An isoleucine on an exposed strand, its backbone open to hydrogen bonding, marks this site on the signal recognition particle 19 kDa protein of a Thermoproteota archaeon. Beside the strand lies a helix bearing both charged and nonpolar side chains. The binder is a nanobody, and all structures and binding effects here are computed, with nothing measured experimentally.

Target: MKVRDFIIIWPVYLEASLSRKEGRRVPLKIAIEKVKIEEIALAASQLNYKVEIIPDKAYPRCWWIKGCVKLYPKKEKKNDLLKKIAIRIKENRSKSILRHSFR

Starting nanobody: QVQLQESGGGLVQPGGSLRLSCAASGSSFVLYEMGWYRQAPGKQREQVATIELGGRGTYADSVKGRFTISRDNAKNTVYLQMNSLKPEDTAVYYCNAGQWINGGREGESWGQGTQVTVSS

Predicted complex (target, then binder):
Amino acid sequence: MKVRDFIIIWPVYLEASLSRKEGRRVPLKIAIEKVKIEEIALAASQLNYKVEIIPDKAYPRCWWIKGCVKLYPKKEKKNDLLKKIAIRIKENRSKSILRHSFR
Amino acid sequence: QVQLQESGGGLVQPGGSLRLSCAASGSSFVLYEMGWYRQAPGKQREQVATIELGGRGTYADSVKGRFTISRDNAKNTVYLQMNSLKPEDTAVYYCNAGQWINGGREGESWGQGTQVTVSS
Repeated sequence: MKVRDFIIIWPVYLEASLSRKEGRRVPLKIAIEKVKIEEIALAASQLNYKVEIIPDKAYPRCWWIKGCVKLYPKKEKKNDLLKKIAIRIKENRSKSILRHSFR
Repeated sequence: QVQLQESGGGLVQPGGSLRLSCAASGSSFVLYEMGWYRQAPGKQREQVATIELGGRGTYADSVKGRFTISRDNAKNTVYLQMNSLKPEDTAVYYCNAGQWINGGREGESWGQGTQVTVSS
């Protein structure tokens, strides 16, 4: 099994409070405010990826944001996947609007 | 780490059904890969089924089509529905939880086990 058949997803890619220069890679209208690594992991797993959490890595230029996930494997474009993850996170938050998941 | 408590074991006739439950205590249940393992007398513990964060299950060949693993993140509970039970399924069934972190399984926890006995 080749280790390089994975996609790395950083919270910065989805974070609504960051500009594209700062690392956001989805349109602001689907970006997630205060996105958590746990939400990314769940959404990716729901999209049929195997998920590995890497809690200690810091994203360049946004060192205060820790962690990323490795997703195994899919043949879709990273940017298309990011949009699906963002949409899934919004759906998951909507279902838990009266609940304390990920608080 | 999470603490795990199994329930639902018992004595059942061949062809019967049982539903095992595993209640987990602790935060972040949604991040755990959960599973059921079993150990018969004189045998090594073996994987029966595992379930990923998003609900996809993986099964040992010996139970495919008969057992179904599921999870309820709102109740912090994982289930094993066991149908068409055979004497060979007799074992102590253990719940297991772990996270995939940095290429390894970490935070692993085991329950105390619940006995399933399939006999005439």

Numbering runs sequentially along each chain, without an antibody scheme. Every mutation is in the nanobody, whose binding loops are CDR1, CDR2 and CDR3.

Q: Gly54 (CDR2) and Asn102 (CDR3) hydrogen-bond through their backbones to target Ser45 and Ile53, respectively. Is glycine 54 to leucine with asparagine 102 to serine a predicted improvement?

A: No, a step backward. The variant cannot be placed reliably on the target, and either mutation could be responsible.

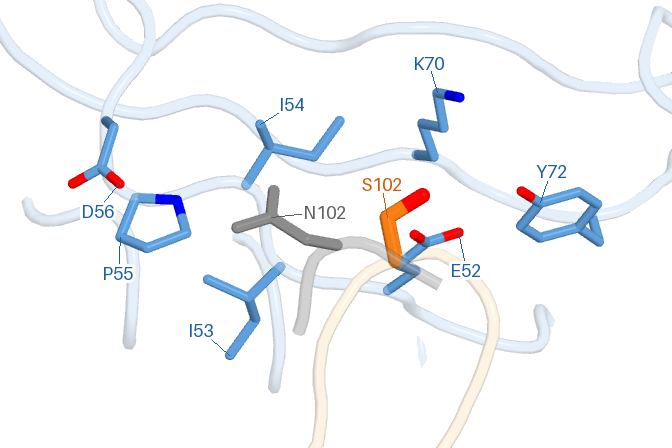
Asparagine 102 to serine, overlaid on the earlier pose near target Glu52 and Ile53, with the old side chain gray, the new orange and target residues blue. In every panel, a dashed line is a polar contact in that particular model; a bond that most other predictions lack is treated as absent in the text.

Q: Val30 (CDR1) rests against target Leu42, and Gly54 bonds to target Ser45. Weaker or stronger in prediction: valine 30 to leucine with glycine 54 to threonine?

A: Weaker, with no dependable binding geometry. Both mutations add bulk beside the helix, possibly crowding it.

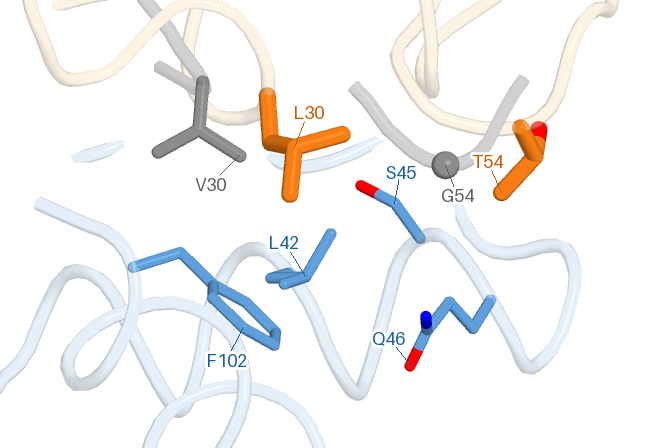
Valine 30 to leucine and glycine 54 to threonine, near target Leu42, Ser45 and Gln46.

Q: In CDR2, Glu52 forms a salt bridge with target Lys50, while Arg56 touches target Asn48 and bonds to its backbone. What is the estimated effect on binding of glutamate 52 to asparagine with arginine 56 to serine?

A: It weakens, and the pose becomes uncertain. The shorter, neutral replacements may fail to reach those partners.

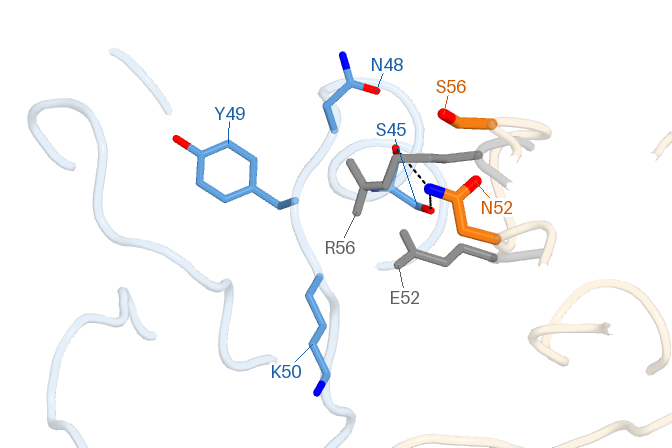
Glutamate 52 to asparagine and arginine 56 to serine, near target Asn48 and Lys50.

Q: Leu31 (CDR1) lies against target Glu38. Is leucine 31 to arginine predicted to improve on the best design so far?

A: No, it is a setback, with no clear docking. Despite the nearby negative charge, this spot may need a nonpolar side chain.

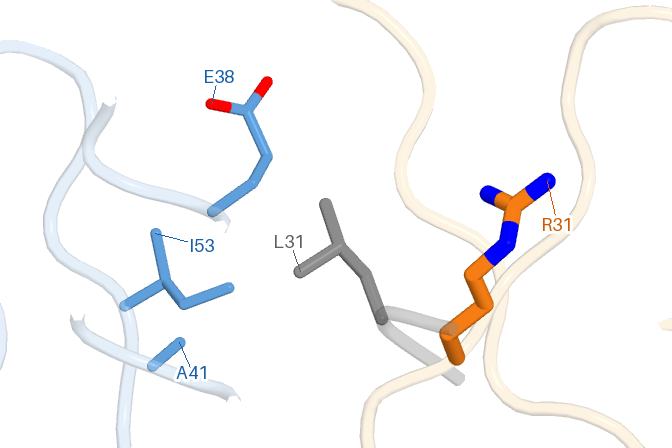
Leucine 31 to arginine, overlaid on the earlier pose near target Glu38, Ala41 and Ile53.

Q: Leu53 (CDR2) touches target Ala41. Is modelled binding weaker or stronger with leucine 53 to arginine?

A: Weaker, and the placement is unreliable. A long, charged side chain probably fits poorly against alanine's methyl group.

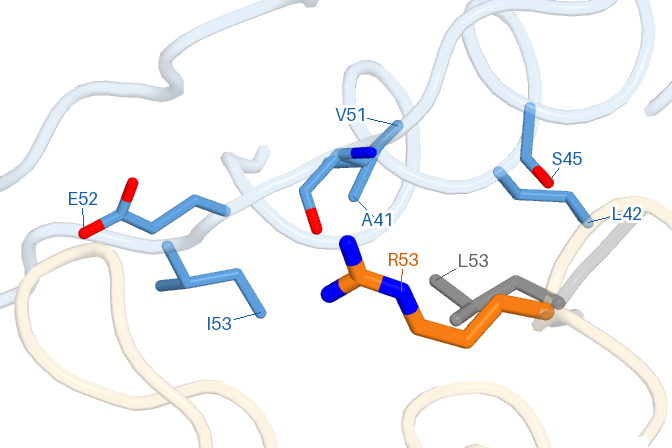
Leucine 53 to arginine, overlaid on the earlier pose near target Ala41, Leu42 and Ser45.

Q: The backbones of Gly54 and Gly103 (CDR3) bond to target Ser45 and Glu52, respectively. Is glycine 54 to leucine with glycine 103 to lysine expected to strengthen, weaken or preserve binding?

A: Weaken it, leaving no trustworthy pose. Glycine permits close approaches and unusual backbone angles, which either loop might need.

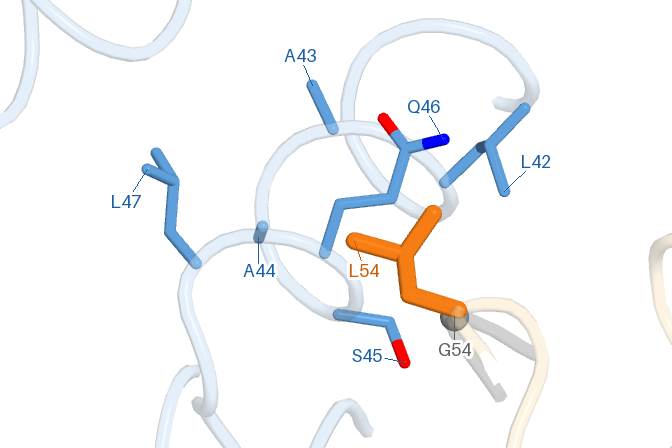
Glycine 54 to leucine, overlaid on the earlier pose near target Ser45 and Gln46.

Q: Ser28 (CDR1) has no lasting target contact, and Trp100 (CDR3) pairs backbones with target Ile53. Is serine 28 to arginine with tryptophan 100 to asparagine a predicted improvement?

A: Yes, and this becomes the best design so far. Arg28 forms a salt bridge with target Glu38. Asn100 keeps the backbone pairing, bonds to the backbone of target Val51 and touches target Glu52. The binder's Leu31 also reaches target Ile53. Charge pairing and extra hydrogen bonding could both help, but their shares cannot be separated.

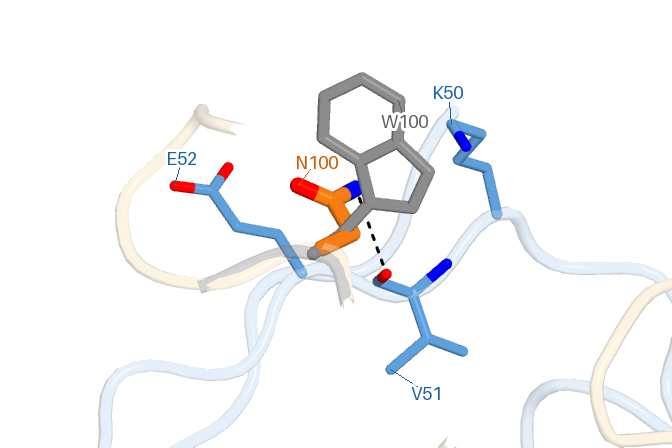
Tryptophan 100 to asparagine, near target Lys50, Val51 and Glu52.

Q: Leu31 now touches target Glu38 and Ile53. Weaker or stronger, as computed: leucine 31 to glutamine?

A: Much weaker, without a credible pose. Glutamine is near leucine in size, so its polarity is the likely problem.

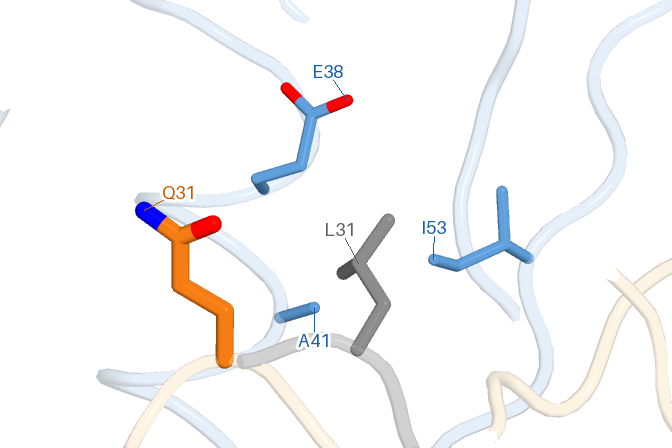
Leucine 31 to glutamine, near target Glu38, Ala41 and Ile53.

Q: Leu53 sits against target Ala41. What is the estimate for leucine 53 to valine?

A: Binding weakens, by this estimate. Val53 meets target Leu42 and Ser45 instead. Being nonpolar seems insufficient here without leucine's reach and shape.

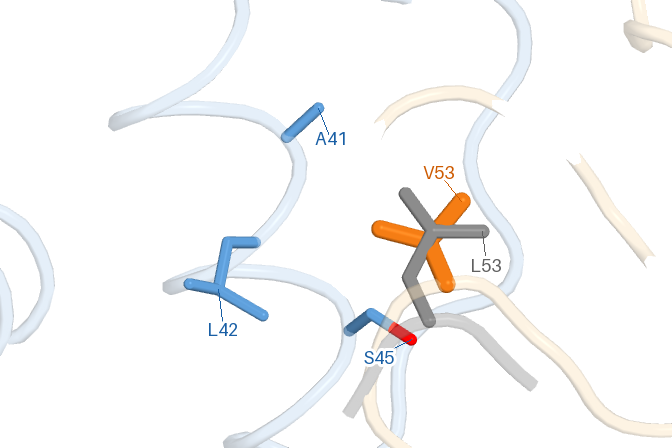
Leucine 53 to valine, near target Ala41, Leu42 and Ser45.

Q: Gly54 and Gly103 still bond to target Ser45 and Glu52. Is glycine 54 to serine with glycine 103 to lysine predicted to beat the best design so far?

A: No, it falls far behind and has no settled placement. Even a small side chain at 54 may be too much, though the lysine could equally be the cause.

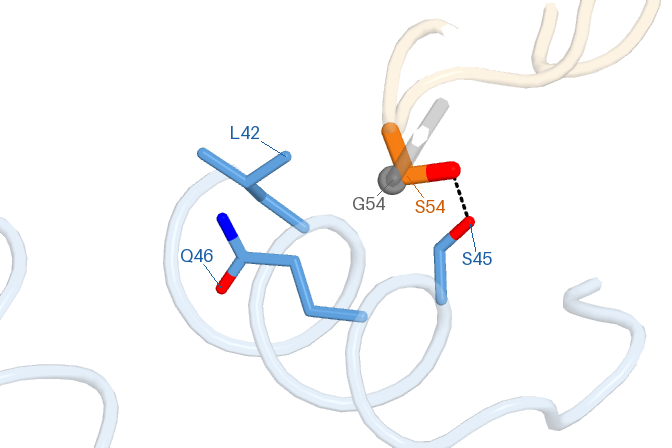
Glycine 54 to serine, near target Leu42, Ser45 and Gln46.

Q: The binder's Glu52 now only grazes target Ser45 and Tyr49, while Asn100 engages target Val51, Glu52 and Ile53. Weaker or stronger in the model: glutamate 52 to asparagine with asparagine 100 to tryptophan?

A: Far weaker, with the docking in doubt. Losing Asn100's hold on the strand is a plausible cause, but the other mutation may contribute.

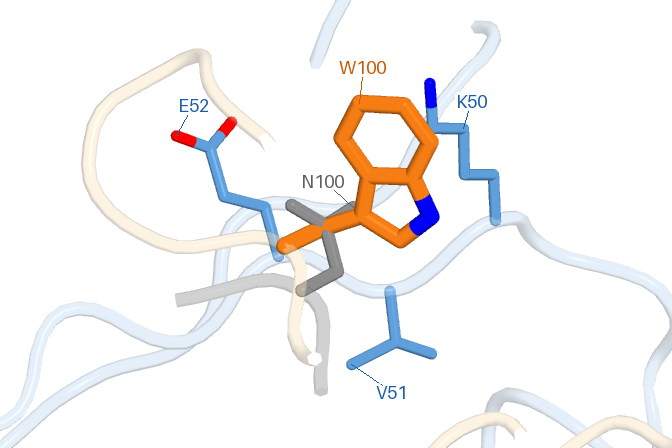
Asparagine 100 to tryptophan, near target Lys50, Val51 and Glu52.

Q: Glu33 (CDR1) has no persistent target contact. Is glutamate 33 to aspartate expected to strengthen, weaken or preserve binding?

A: Weaken it. Asp33 also stays clear of the target, while the binder's Leu53 gains contact with target Ser45. These contacts do not explain the loss.

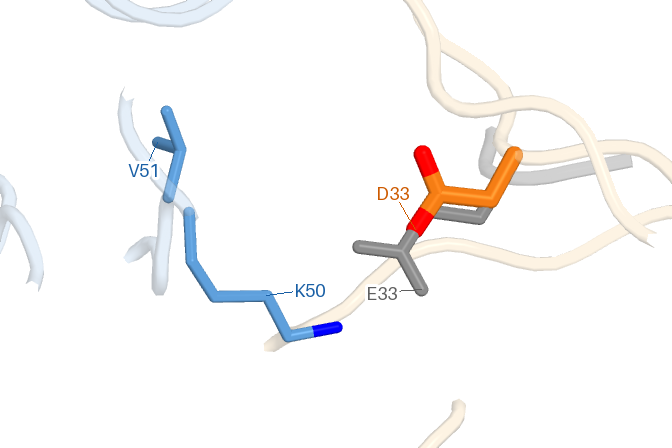
Glutamate 33 to aspartate, near target Lys50 and Val51.

Q: Gln99 (CDR3) does not consistently touch the target. Is glutamine 99 to methionine a predicted improvement?

A: Yes, a large one, and it is carried forward. Met99 makes no regular target contact either, so the interface offers no explanation. It might help support the loop.

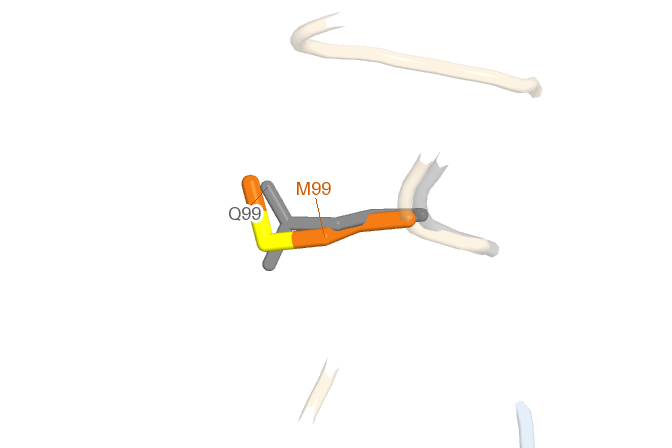
Glutamine 99 to methionine, with no target residue close enough to draw.

Q: Asn102 pairs backbones with target Ile53. Is computed binding weaker or stronger with asparagine 102 to arginine?

A: Weaker. Arg102 keeps the pairing and adds a salt bridge to target Asp56, and the binder's Ile101 gains contact with target Ile53. Why these additions bring no benefit is unclear.

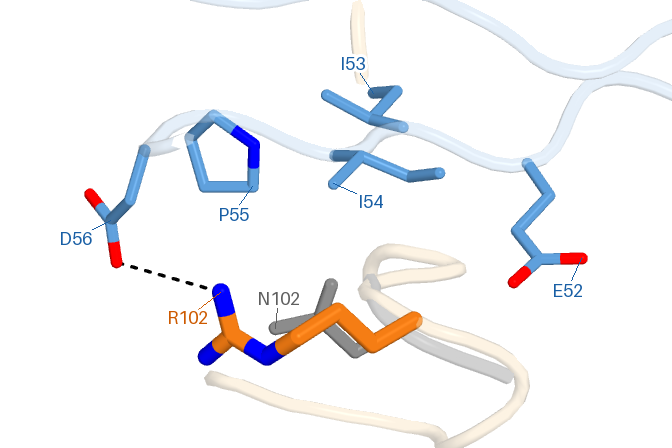
Asparagine 102 to arginine, near target Ile53, Pro55 and Asp56.

Q: Gly107 (CDR3) has no stable contact with the target. What is the estimate for glycine 107 to arginine?

A: Binding strengthens, by this estimate, and the mutation is kept. Arg107 also stays off the target, so any benefit is presumably indirect, perhaps a less flexible loop.

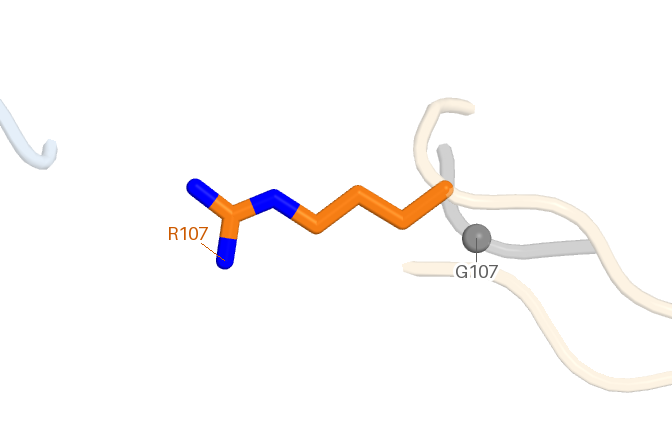
Glycine 107 to arginine, with no target residue close enough to draw.

Q: Val30 rests against target Glu38 and Leu42. Is valine 30 to phenylalanine predicted to improve on the best design so far?

A: No, a step backward. Phe30 keeps the same partners, while the binder's Leu53 gains contact with target Leu42 and a backbone bond to target Ser45. The larger ring may nudge the loops into a poorer fit.

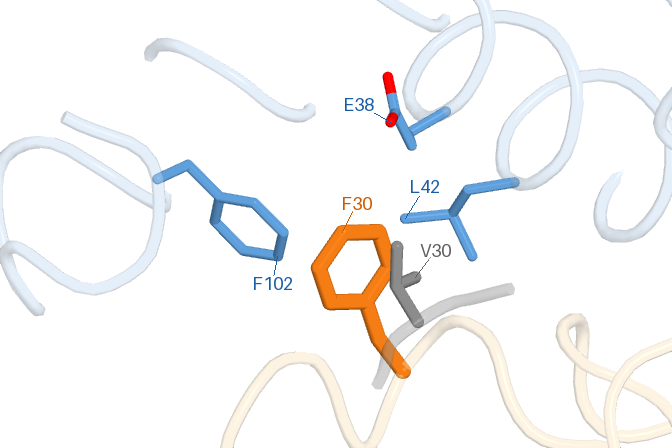
Valine 30 to phenylalanine, near target Glu38, Leu42 and Phe102.

Q: The binder's Glu52 only brushes target Ser45. Weaker or stronger in prediction: glutamate 52 to valine?

A: Neither, so glutamate stays. Val52 makes the same glancing contact, suggesting that the charge matters little in this design.

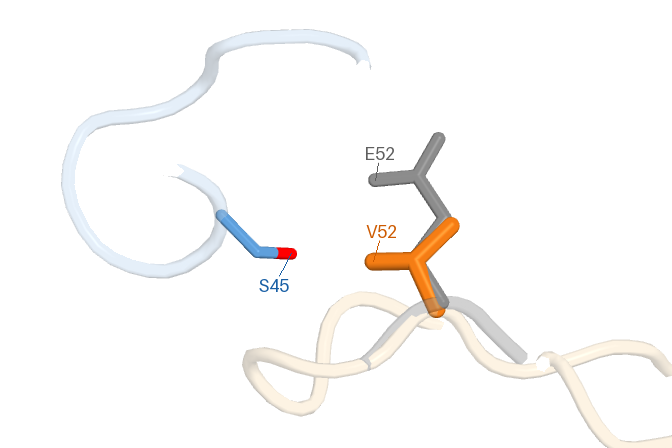
Glutamate 52 to valine, near target Ser45.

Q: Gly54 and Asn102 retain their backbone bonds to target Ser45 and Ile53. How is binding expected to respond to glycine 54 to leucine with asparagine 102 to leucine?

A: It weakens sharply, and no convincing pose emerges. Every variant replacing Gly54 loses ground, which hints at tight space, though each carries another mutation.

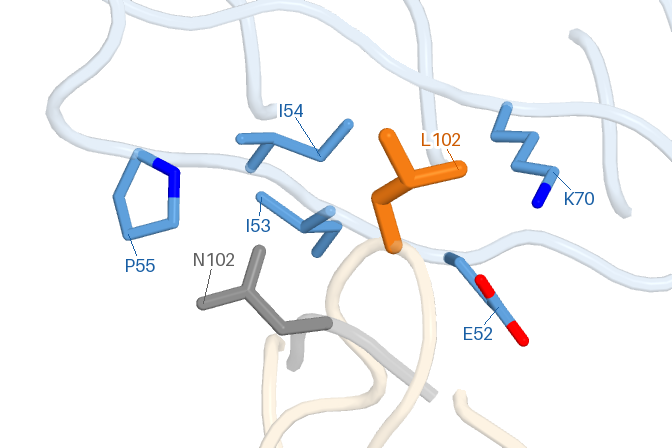
Asparagine 102 to leucine, near target Glu52, Ile53 and Pro55.

Q: Leu31 lies against target Glu38. Is leucine 31 to lysine a predicted improvement?

A: No, a large step backward, with no reliable placement. As with arginine and glutamine, the likely cost is a polar group where nonpolar contact is needed.

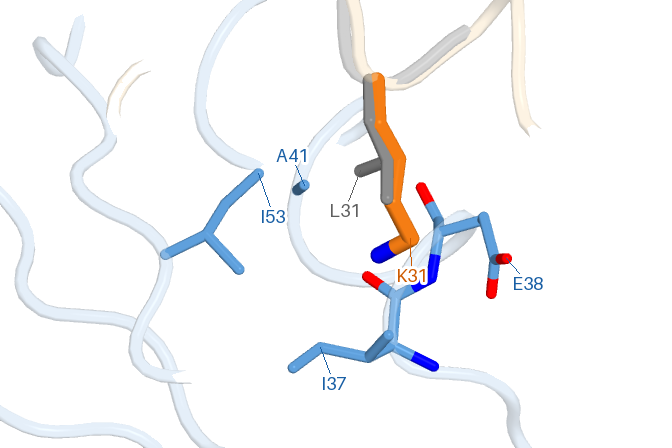
Leucine 31 to lysine, overlaid on the earlier pose near target Glu38, Ala41 and Ile53.

The best design overall carries serine 28 to arginine, glutamine 99 to methionine, tryptophan 100 to asparagine and glycine 107 to arginine. It is predicted to bind far better than the start, with a confidently modelled interface.

Final nanobody: QVQLQESGGGLVQPGGSLRLSCAASGSRFVLYEMGWYRQAPGKQREQVATIELGGRGTYADSVKGRFTISRDNAKNTVYLQMNSLKPEDTAVYYCNAGMNINGGRERESWGQGTQVTVSS

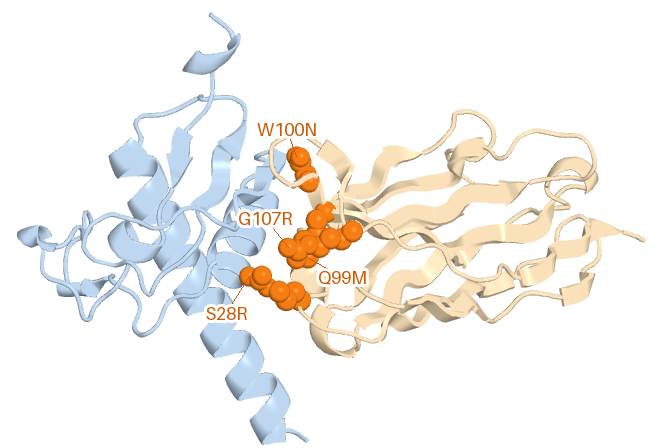
The final complex, with the target pale blue, the binder pale orange and the side chains that differ from the start as orange spheres.

Along the target's helix, the predictions favor nonpolar side chains of the right size: Val30 against Glu38 and Leu42, Leu31 against Glu38, and Leu53 against Ala41. The charge on target Glu38 is met by the binder's Arg28, and target Ser45 by the backbone of Gly54.

Along the target's strand, they favor hydrogen bonding. The binder's Asn100 and Asn102 pair backbones with Ile53, Asn100 also bonds to Val51, and Gly103 bonds to Glu52, while Ile101 rests against Pro55 just beyond. Methionine at 99 and arginine at 107 are favored without steady target contact.

The predictions argue against polar or charged residues at binder position 31, arginine or valine at 53, phenylalanine at 30, aspartate at 33 and arginine at 102. The glycines at 54 and 103 seem safest left in place, although neither is tested alone.